Designing an antibody Fv against MsrB

The target is peptide methionine sulfoxide reductase MsrB, with this sequence: MTYRVNKTDEQWRAELSPEQYAVLRQAGTERAWTGELLDEHRAGLYTCAACGAELFRSGTKFDSHCGWPSFYESVRPEAVELIEDTSHGMVRTEVRCANCGSHLGHVFPDGFGTPTGDRYCMNSLSLSFAPEEPAS

The starting antibody Fv, with VH and VL each numbered sequentially: VH: EVQLLESGGGLVQPGGSLRLTCATSGFTFKYSTESWVRQAPGKGLEWVSSYDNSDGFMYYADSVKGRFTISRDNSKSTLSLHMNSLRAEDSALYFCAKESYDESTKILEESWGQGTLVTVSS VL: DIQMTQSPSTLSASVGDRVTITCRASQSIRSLLAWYQQKPGKAPKLLIYTASKLQSGVPSRFSGSGSGTEFTLTISSLQPDDFATYYCQHDLLWPLTFGQGTKVEIK

Modelled complex:
């Protein structure tokens, strides 16, 4: 699949912090309960930290009690790419930014009580948050 | 109180195998990370492997990848470390540790076992 | 991998002294650092997590500070029970790593 944003490893390393690069380009995982966006509760938009593409709205964020920021739905179906991950003897679904191919996290079918039944379990380091301006 | 008890250490020849187990007892929170940390005689602490009980992910130090396998048996409340292709540098006291997080109170609970000794020698 | 470097390696001190141990990370770990105390023949004991949060049951003479790449453990008035080896550990990303340790000895 060809992404809209294609950069060399050297370009990505120059633009991303080392910890962002580890997650977004090398599929690293944050420690549970440590991510800066876990307790982010303001209204706003979550974007890809690598390319800025819109990925999730605050209205779909929920407390999944798993230790990572969790969403039940992306802003649009085509905003993310879902890849089957059968490594390590388990079937899991990797979530990538569809615009640049960066690793974001995984989605699980255990979002019970949500409108979609899905739990998009995302690394805080893979996302940036843009707060919604107050309507005052 | 969470109690951890390691077992399965011993003397083994290079290239050999051992299975360590860590039995957990006492009250614990639903979400936890369980780990093996080792310490060679007279040396510092080295993280070896962890099992994240939230999603079943397993993590390994580069020094043990491909040789060690972590697993958990939830029915017996035991964590295991299967060690293959053992080397002299794997000789250490192996601790298990359990880290639990209470989301509502923001309190971290961490417990350690007393360790089990592994000696790899000809 | 994120490397954790402690200093000093060994520190000699007397009861009542103010003791300071430093830990440097090879890249920013924000505030995601833990401090452990270990006595010979015993398991490590968590003292401080998230750089500055004191674990339950740890005496208030222990304190932690720092963020980014530089962190400090301070014992405000050293007690006989505090002669031990101290380790820092980052908690940002897998894999986890410990510092090499700082042994606090009686002068």

All structures and outcomes here are computed predictions, and none has been checked by experiment.

VL Leu33, in CDR-L1, makes no consistent contact with the target. What does the substitution VL Leu33 to Val do?

It is predicted to be harmless but no help, so the starting design remains the parent, the design on which a new candidate is built. Valine has no consistent contact either, and trading one aliphatic side chain for another here probably leaves the binding surface much the same. VH Ser54 does come to rest against target Trp68, without evident benefit.

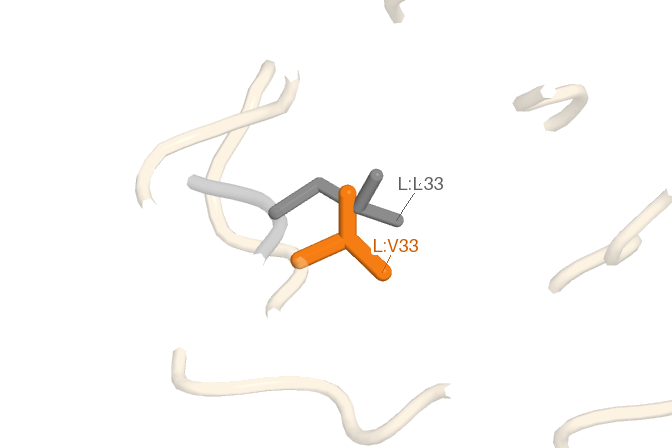
VL Leu33 to Val, with the old side chain in gray and the new one in orange; target residues, blue in these close-ups, are too distant to appear here. Each close-up shows one of several predicted models, with close polar atoms joined by dashes; the description keeps to bonds found in a majority of the models.

VL Trp94, in CDR-L3, lies against target Thr29 and Arg31. How does a candidate with VL Trp94 to Lys compare with the parent?

It underperforms badly in silico and is dropped. No reliable bound arrangement emerges, so the lysine's contacts are unknown. The likely trouble is that a broad aromatic surface gives way to a thin, flexible chain with the same positive charge as target Arg31.

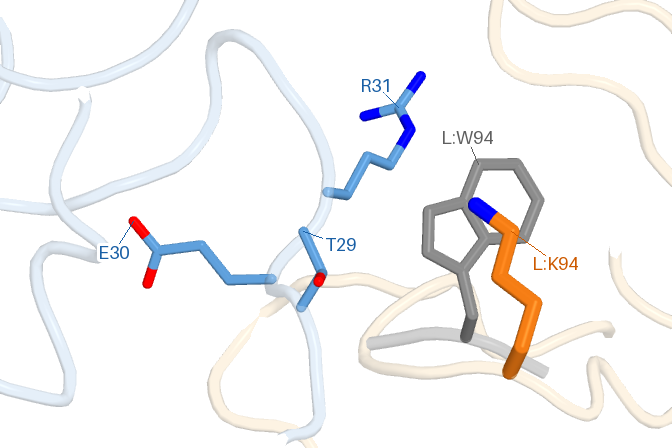
VL Trp94 to Lys, shown with target Thr29, Glu30 and Arg31.

In CDR-L1, VL Leu32 rests against target Thr34. What follows from VL Leu32 to Phe?

The substitution is predicted to be very harmful, and leucine stays. The candidate cannot be placed on the target with confidence. Both residues are hydrophobic, which suggests a problem of shape: a rigid ring may not fit where leucine meets target Thr34.

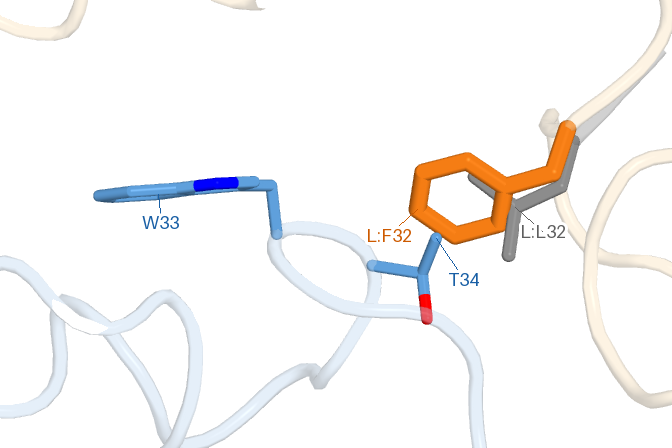
VL Leu32 to Phe, beside target Trp33 and Thr34.

What about VL Trp94 to Tyr, which exchanges the indole lying against target Thr29 and Arg31 for a phenol ring?

This candidate underperforms in silico, so tryptophan is retained. Tyrosine still meets target Arg31, and its backbone forms a hydrogen bond with the backbone of target Thr29. The setback is smaller than with lysine, suggesting that an aromatic ring does part of the job while the larger indole covers both target residues better.

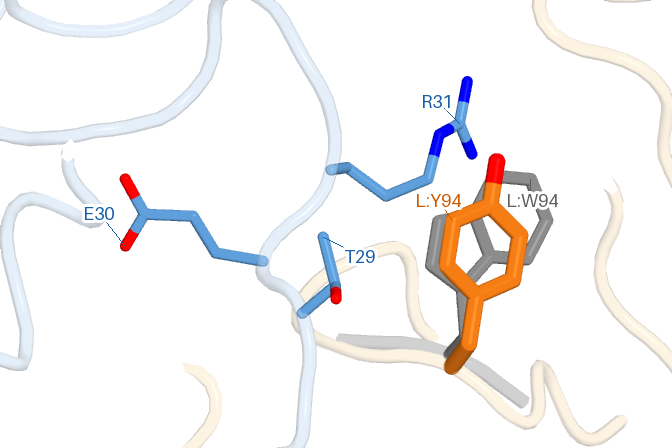
VL Trp94 to Tyr, with target Thr29, Glu30 and Arg31.

VH Phe57, in CDR-H2, sits against target Arg92 and His106. How does VH Phe57 to Glu fare?

It is predicted to be harmful and is not kept. The modelled complex is too uncertain to assign contacts. Glutamate could in principle pair with arginine, but this patch seems to prefer a ring that can lie against the flat groups of arginine and histidine.

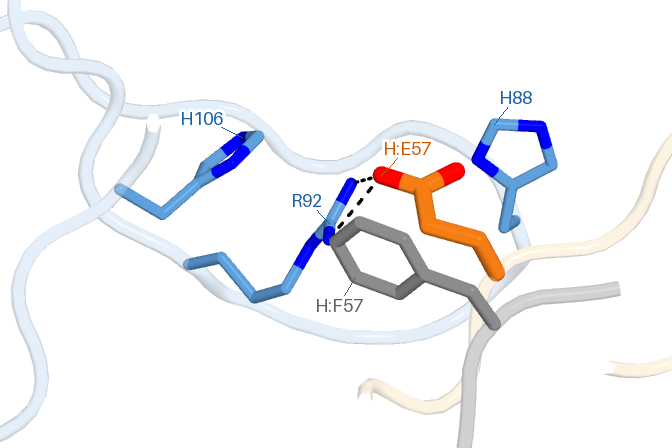
VH Phe57 to Glu, near target His88, Arg92 and His106.

In the same loop, VH Asp52 only grazes target Ala32 and Trp68. What is the effect of VH Asp52 to Val?

The parent far outperforms this candidate in silico, and the prediction finds no dependable way to seat it on the target. Such faint contacts do not explain so large a loss. Aspartate often supports turns through local hydrogen bonds, a role valine could not fill.

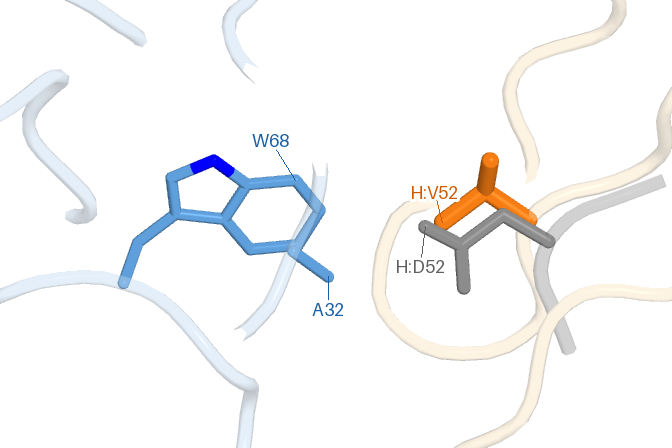
VH Asp52 to Val, with target Ala32 and Trp68.

VH Asp55, also in CDR-H2, touches target Trp68 and hydrogen bonds through its backbone to target Arg92. What happens with VH Asp55 to Tyr?

The predicted effect is harmful, so aspartate remains. How the candidate would dock is unclear. Although tyrosine has the same backbone groups, its bulk may displace the turn that presents them to target Arg92.

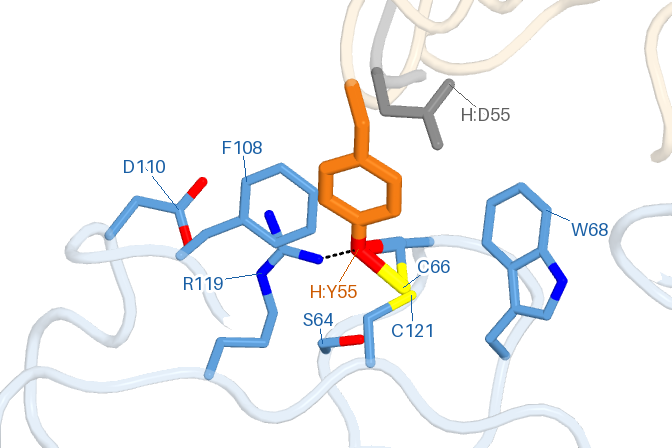
VH Asp55 to Tyr, among target residues including Trp68, Phe108, Asp110 and Arg119.

VL Leu96, in CDR-L3, leans on target Arg31. How does VL Leu96 to Trp affect the design?

In silico it underperforms the parent and is set aside, with no trustworthy complex to inspect. Target Arg31 is already surrounded by binder residues, including its salt bridge partners VH Glu99 and VL Asp91, so an added indole may crowd that arrangement.

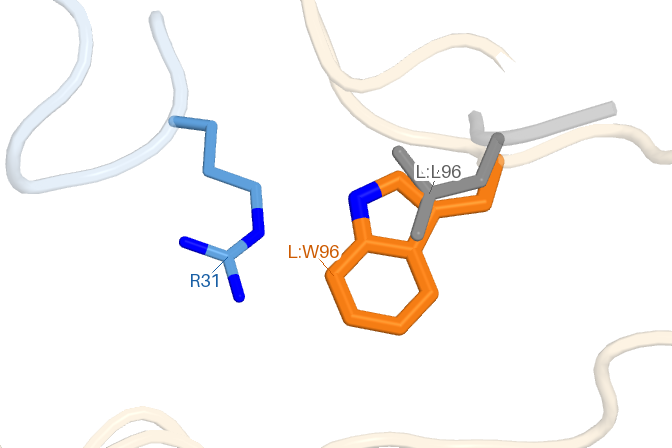
VL Leu96 to Trp, next to target Arg31.

What does VH Asp52 to Phe do, putting an aromatic ring where aspartate lightly brushes target Ala32 and Trp68?

It is predicted to be highly harmful and is discarded. The bound geometry is unresolved, so contacts offer no explanation. With both valine and phenylalanine faring so poorly, the position probably needs aspartate's small, polar side chain, perhaps to shape CDR-H2.

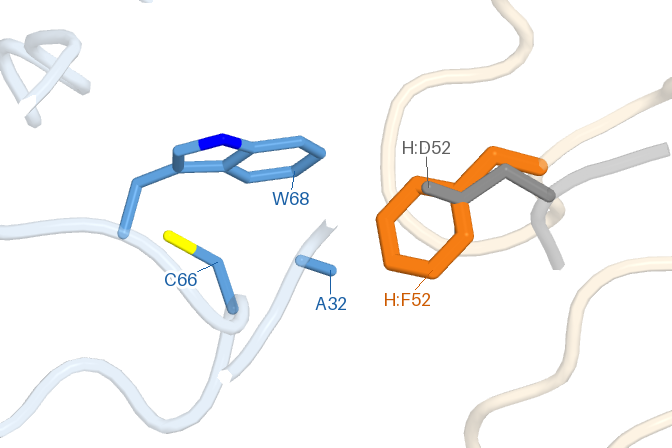
VH Asp52 to Phe, with target Ala32, Cys66 and Trp68.

VH Tyr59, in CDR-H2, makes only glancing contact with target Thr29. What comes of VH Tyr59 to Phe, which removes the ring's hydroxyl?

The candidate outperforms the parent in silico and takes its place. Phenylalanine settles against target Thr29. Nearby, VH Asp55 gains contact with target Phe108 and a salt bridge to target Arg119, while the backbone of VH Met58 hydrogen bonds to target His88. Losing a hydroxyl that is costly to bury may let the ring, and the loop with it, sit closer.

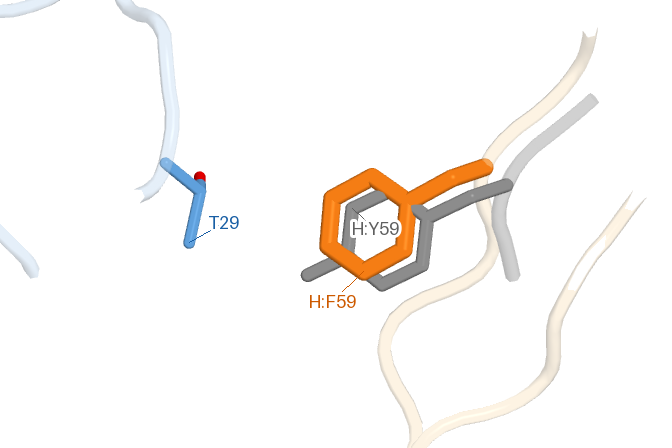
VH Tyr59 to Phe, beside target Thr29.

VH Lys106, in CDR-H3, forms a salt bridge with target Asp39. How does VH Lys106 to Pro compare with the parent, which now carries VH Phe59?

It underperforms by a wide margin in silico, and lysine is kept. No convincing complex is predicted. Proline cannot form the salt bridge, and it also restricts the backbone and removes an amide hydrogen, so lost charge, a distorted loop or both could be responsible.

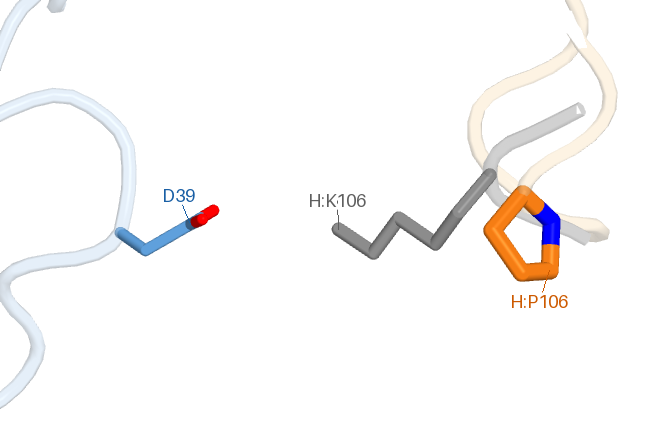
VH Lys106 to Pro, with target Asp39.

VH Ser54, in CDR-H2, just reaches target Cys66 and Trp68. What is the result of VH Ser54 to Arg?

This substitution is predicted to be harmful, and serine stays. Arginine does lie against both target residues and hydrogen bonds to the backbone of target Cys66, so the contacts alone do not account for the result. Confining and partly burying a long, charged side chain may cost more than those contacts return.

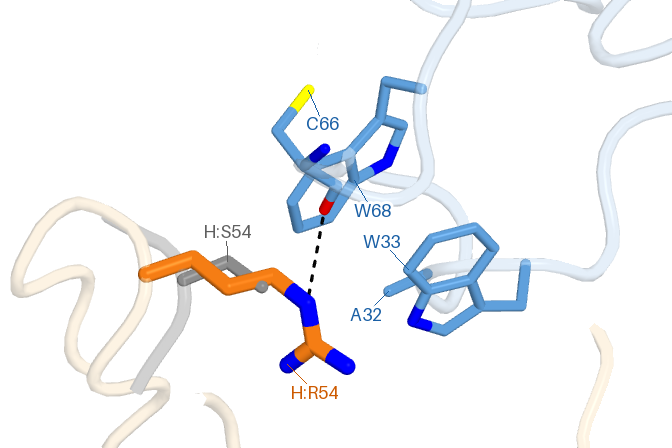
VH Ser54 to Arg, near target Ala32, Trp33, Cys66 and Trp68.

VL Arg30, in CDR-L1, hydrogen bonds to the backbone of target Thr34 and lies along target Glu36, forming a salt bridge with it. How does VL Arg30 to Tyr fare?

The candidate underperforms in silico and goes no further. Tyrosine instead touches and hydrogen bonds to target Glu19. That new partner apparently does not make up for the interactions lost at target Thr34 and Glu36.

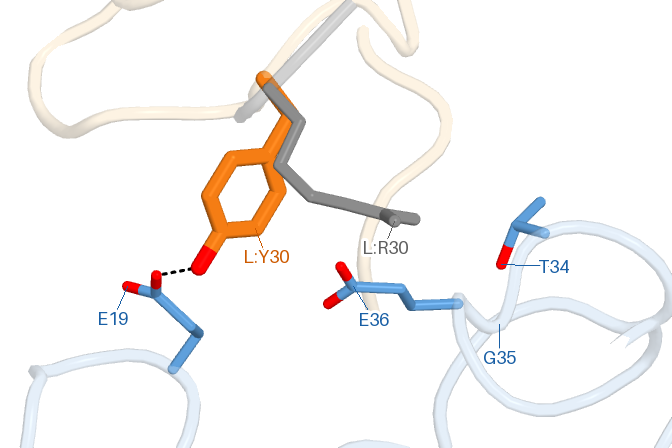
VL Arg30 to Tyr, with target Glu19, Thr34, Gly35 and Glu36.

VH Ser100, in CDR-H3, has no lasting contact with the target. What does VH Ser100 to Ile do?

It is predicted to be helpful, and it joins VH Phe59 in the new parent. Isoleucine makes no lasting contact either, so the interface gives no direct explanation. One possibility is that its branched side chain steadies the loop, where VH Glu99 and VH Tyr101 engage target Arg31 and Trp33, respectively.

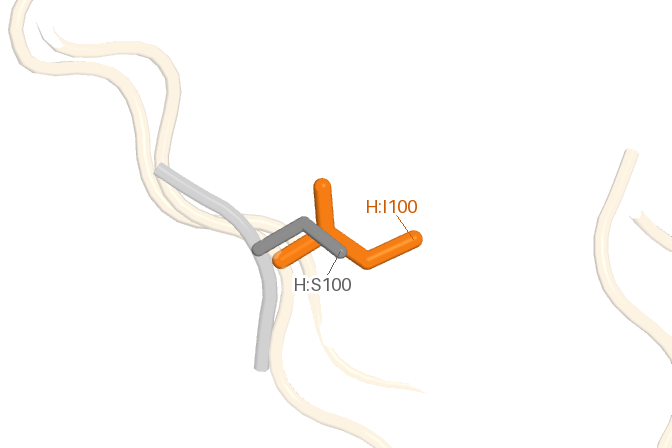
VH Ser100 to Ile, with no target residue near enough to be shown.

In this parent, VL Gln27 of CDR-L1 hydrogen bonds to target Glu19. What follows from VL Gln27 to Tyr?

The candidate outperforms the parent in silico, and the substitution is carried forward. The ring lies against Pro18 and Glu19 on a target helix, in place of the hydrogen bond. Aromatic rings pair well with proline, and this packing plausibly outweighs both that bond and the salt bridge from VL Arg30 to target Glu36, which also disappears.

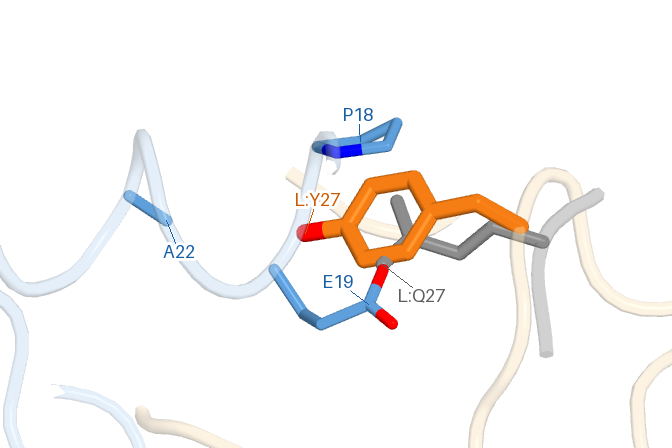
VL Gln27 to Tyr, beside target Pro18, Glu19 and Ala22.

VL Arg30 now touches target Glu36 and still hydrogen bonds to the backbone of target Thr34. What is the effect of VL Arg30 to Leu?

It is predicted to be severely harmful, so the parent stands. Leucine scarcely reaches target Glu36 and makes no bond to target Thr34. Across the interface, VH Tyr31 loses contact with target Ala32 and gains it with target His65. Because the salt bridge is already absent from the parent, arginine's value probably lies in its reach and its bond to the target backbone, which neither leucine nor tyrosine reproduces.

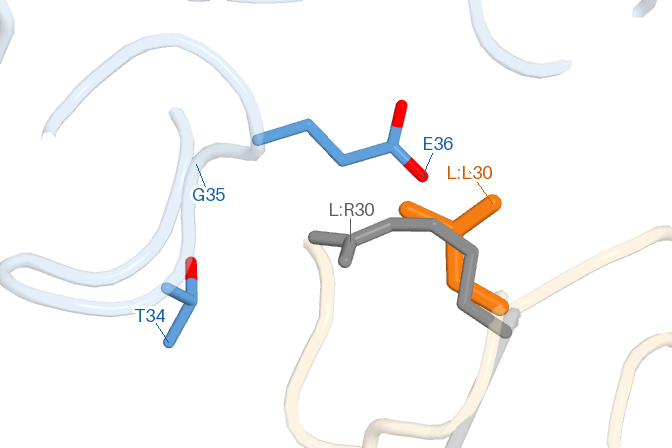
VL Arg30 to Leu, with target Thr34, Gly35 and Glu36.

The best design combines VH Tyr59 to Phe, VH Ser100 to Ile and VL Gln27 to Tyr. It far outperforms the starting design in silico, and its interface is predicted with confidence.

Its sequence is: VH: EVQLLESGGGLVQPGGSLRLTCATSGFTFKYSTESWVRQAPGKGLEWVSSYDNSDGFMFYADSVKGRFTISRDNSKSTLSLHMNSLRAEDSALYFCAKEIYDESTKILEESWGQGTLVTVSS VL: DIQMTQSPSTLSASVGDRVTITCRASYSIRSLLAWYQQKPGKAPKLLIYTASKLQSGVPSRFSGSGSGTEFTLTISSLQPDDFATYYCQHDLLWPLTFGQGTKVEIK

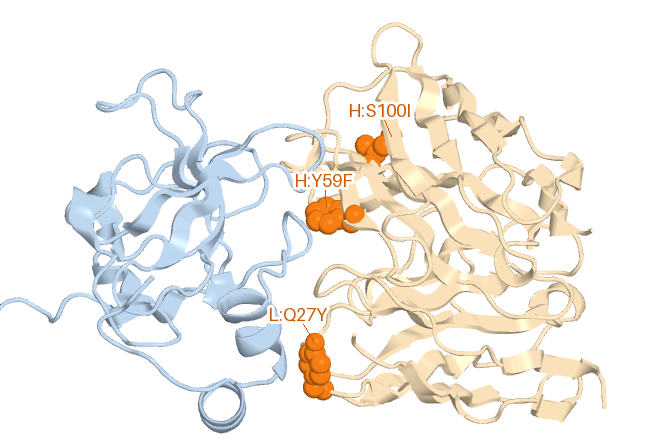
The whole final complex, with the target in pale blue, the binder in pale orange and the side chains that differ from the start as orange spheres.

The predictions favor a binder that closely grips the target loop from Thr29 to Asp39. Target Arg31 is central, with acidic partners at VH Glu99 and VL Asp91, a backbone hydrogen bond from VL Leu92, a large aromatic ring at VL Trp94 and a modest aliphatic side chain at VL Leu96. VH Tyr31, Tyr101 and Glu103 cover target Trp33, though they are untested by substitution. Target Thr34 is best served by VL Leu32 and the long, hydrogen bonding VL Arg30, and target Asp39 by the positive charge of VH Lys106.

Around that core, the predictions favor aromatic rings: VH Phe57 against target Arg92 and His106, VH Phe59 against target Thr29 and His88, and VL Tyr27 against target Pro18 and Glu19. They also favor small polar residues at VH 52, 54 and 55, and isoleucine at VH 100 despite its lack of a consistent target contact. They argue against bulkier rings at VL 32 and 96, large or hydrophobic replacements for those small CDR-H2 residues, charges in place of the rings at VH 57 and VL 94, proline at VH 106, and giving up the arginine at VL 30.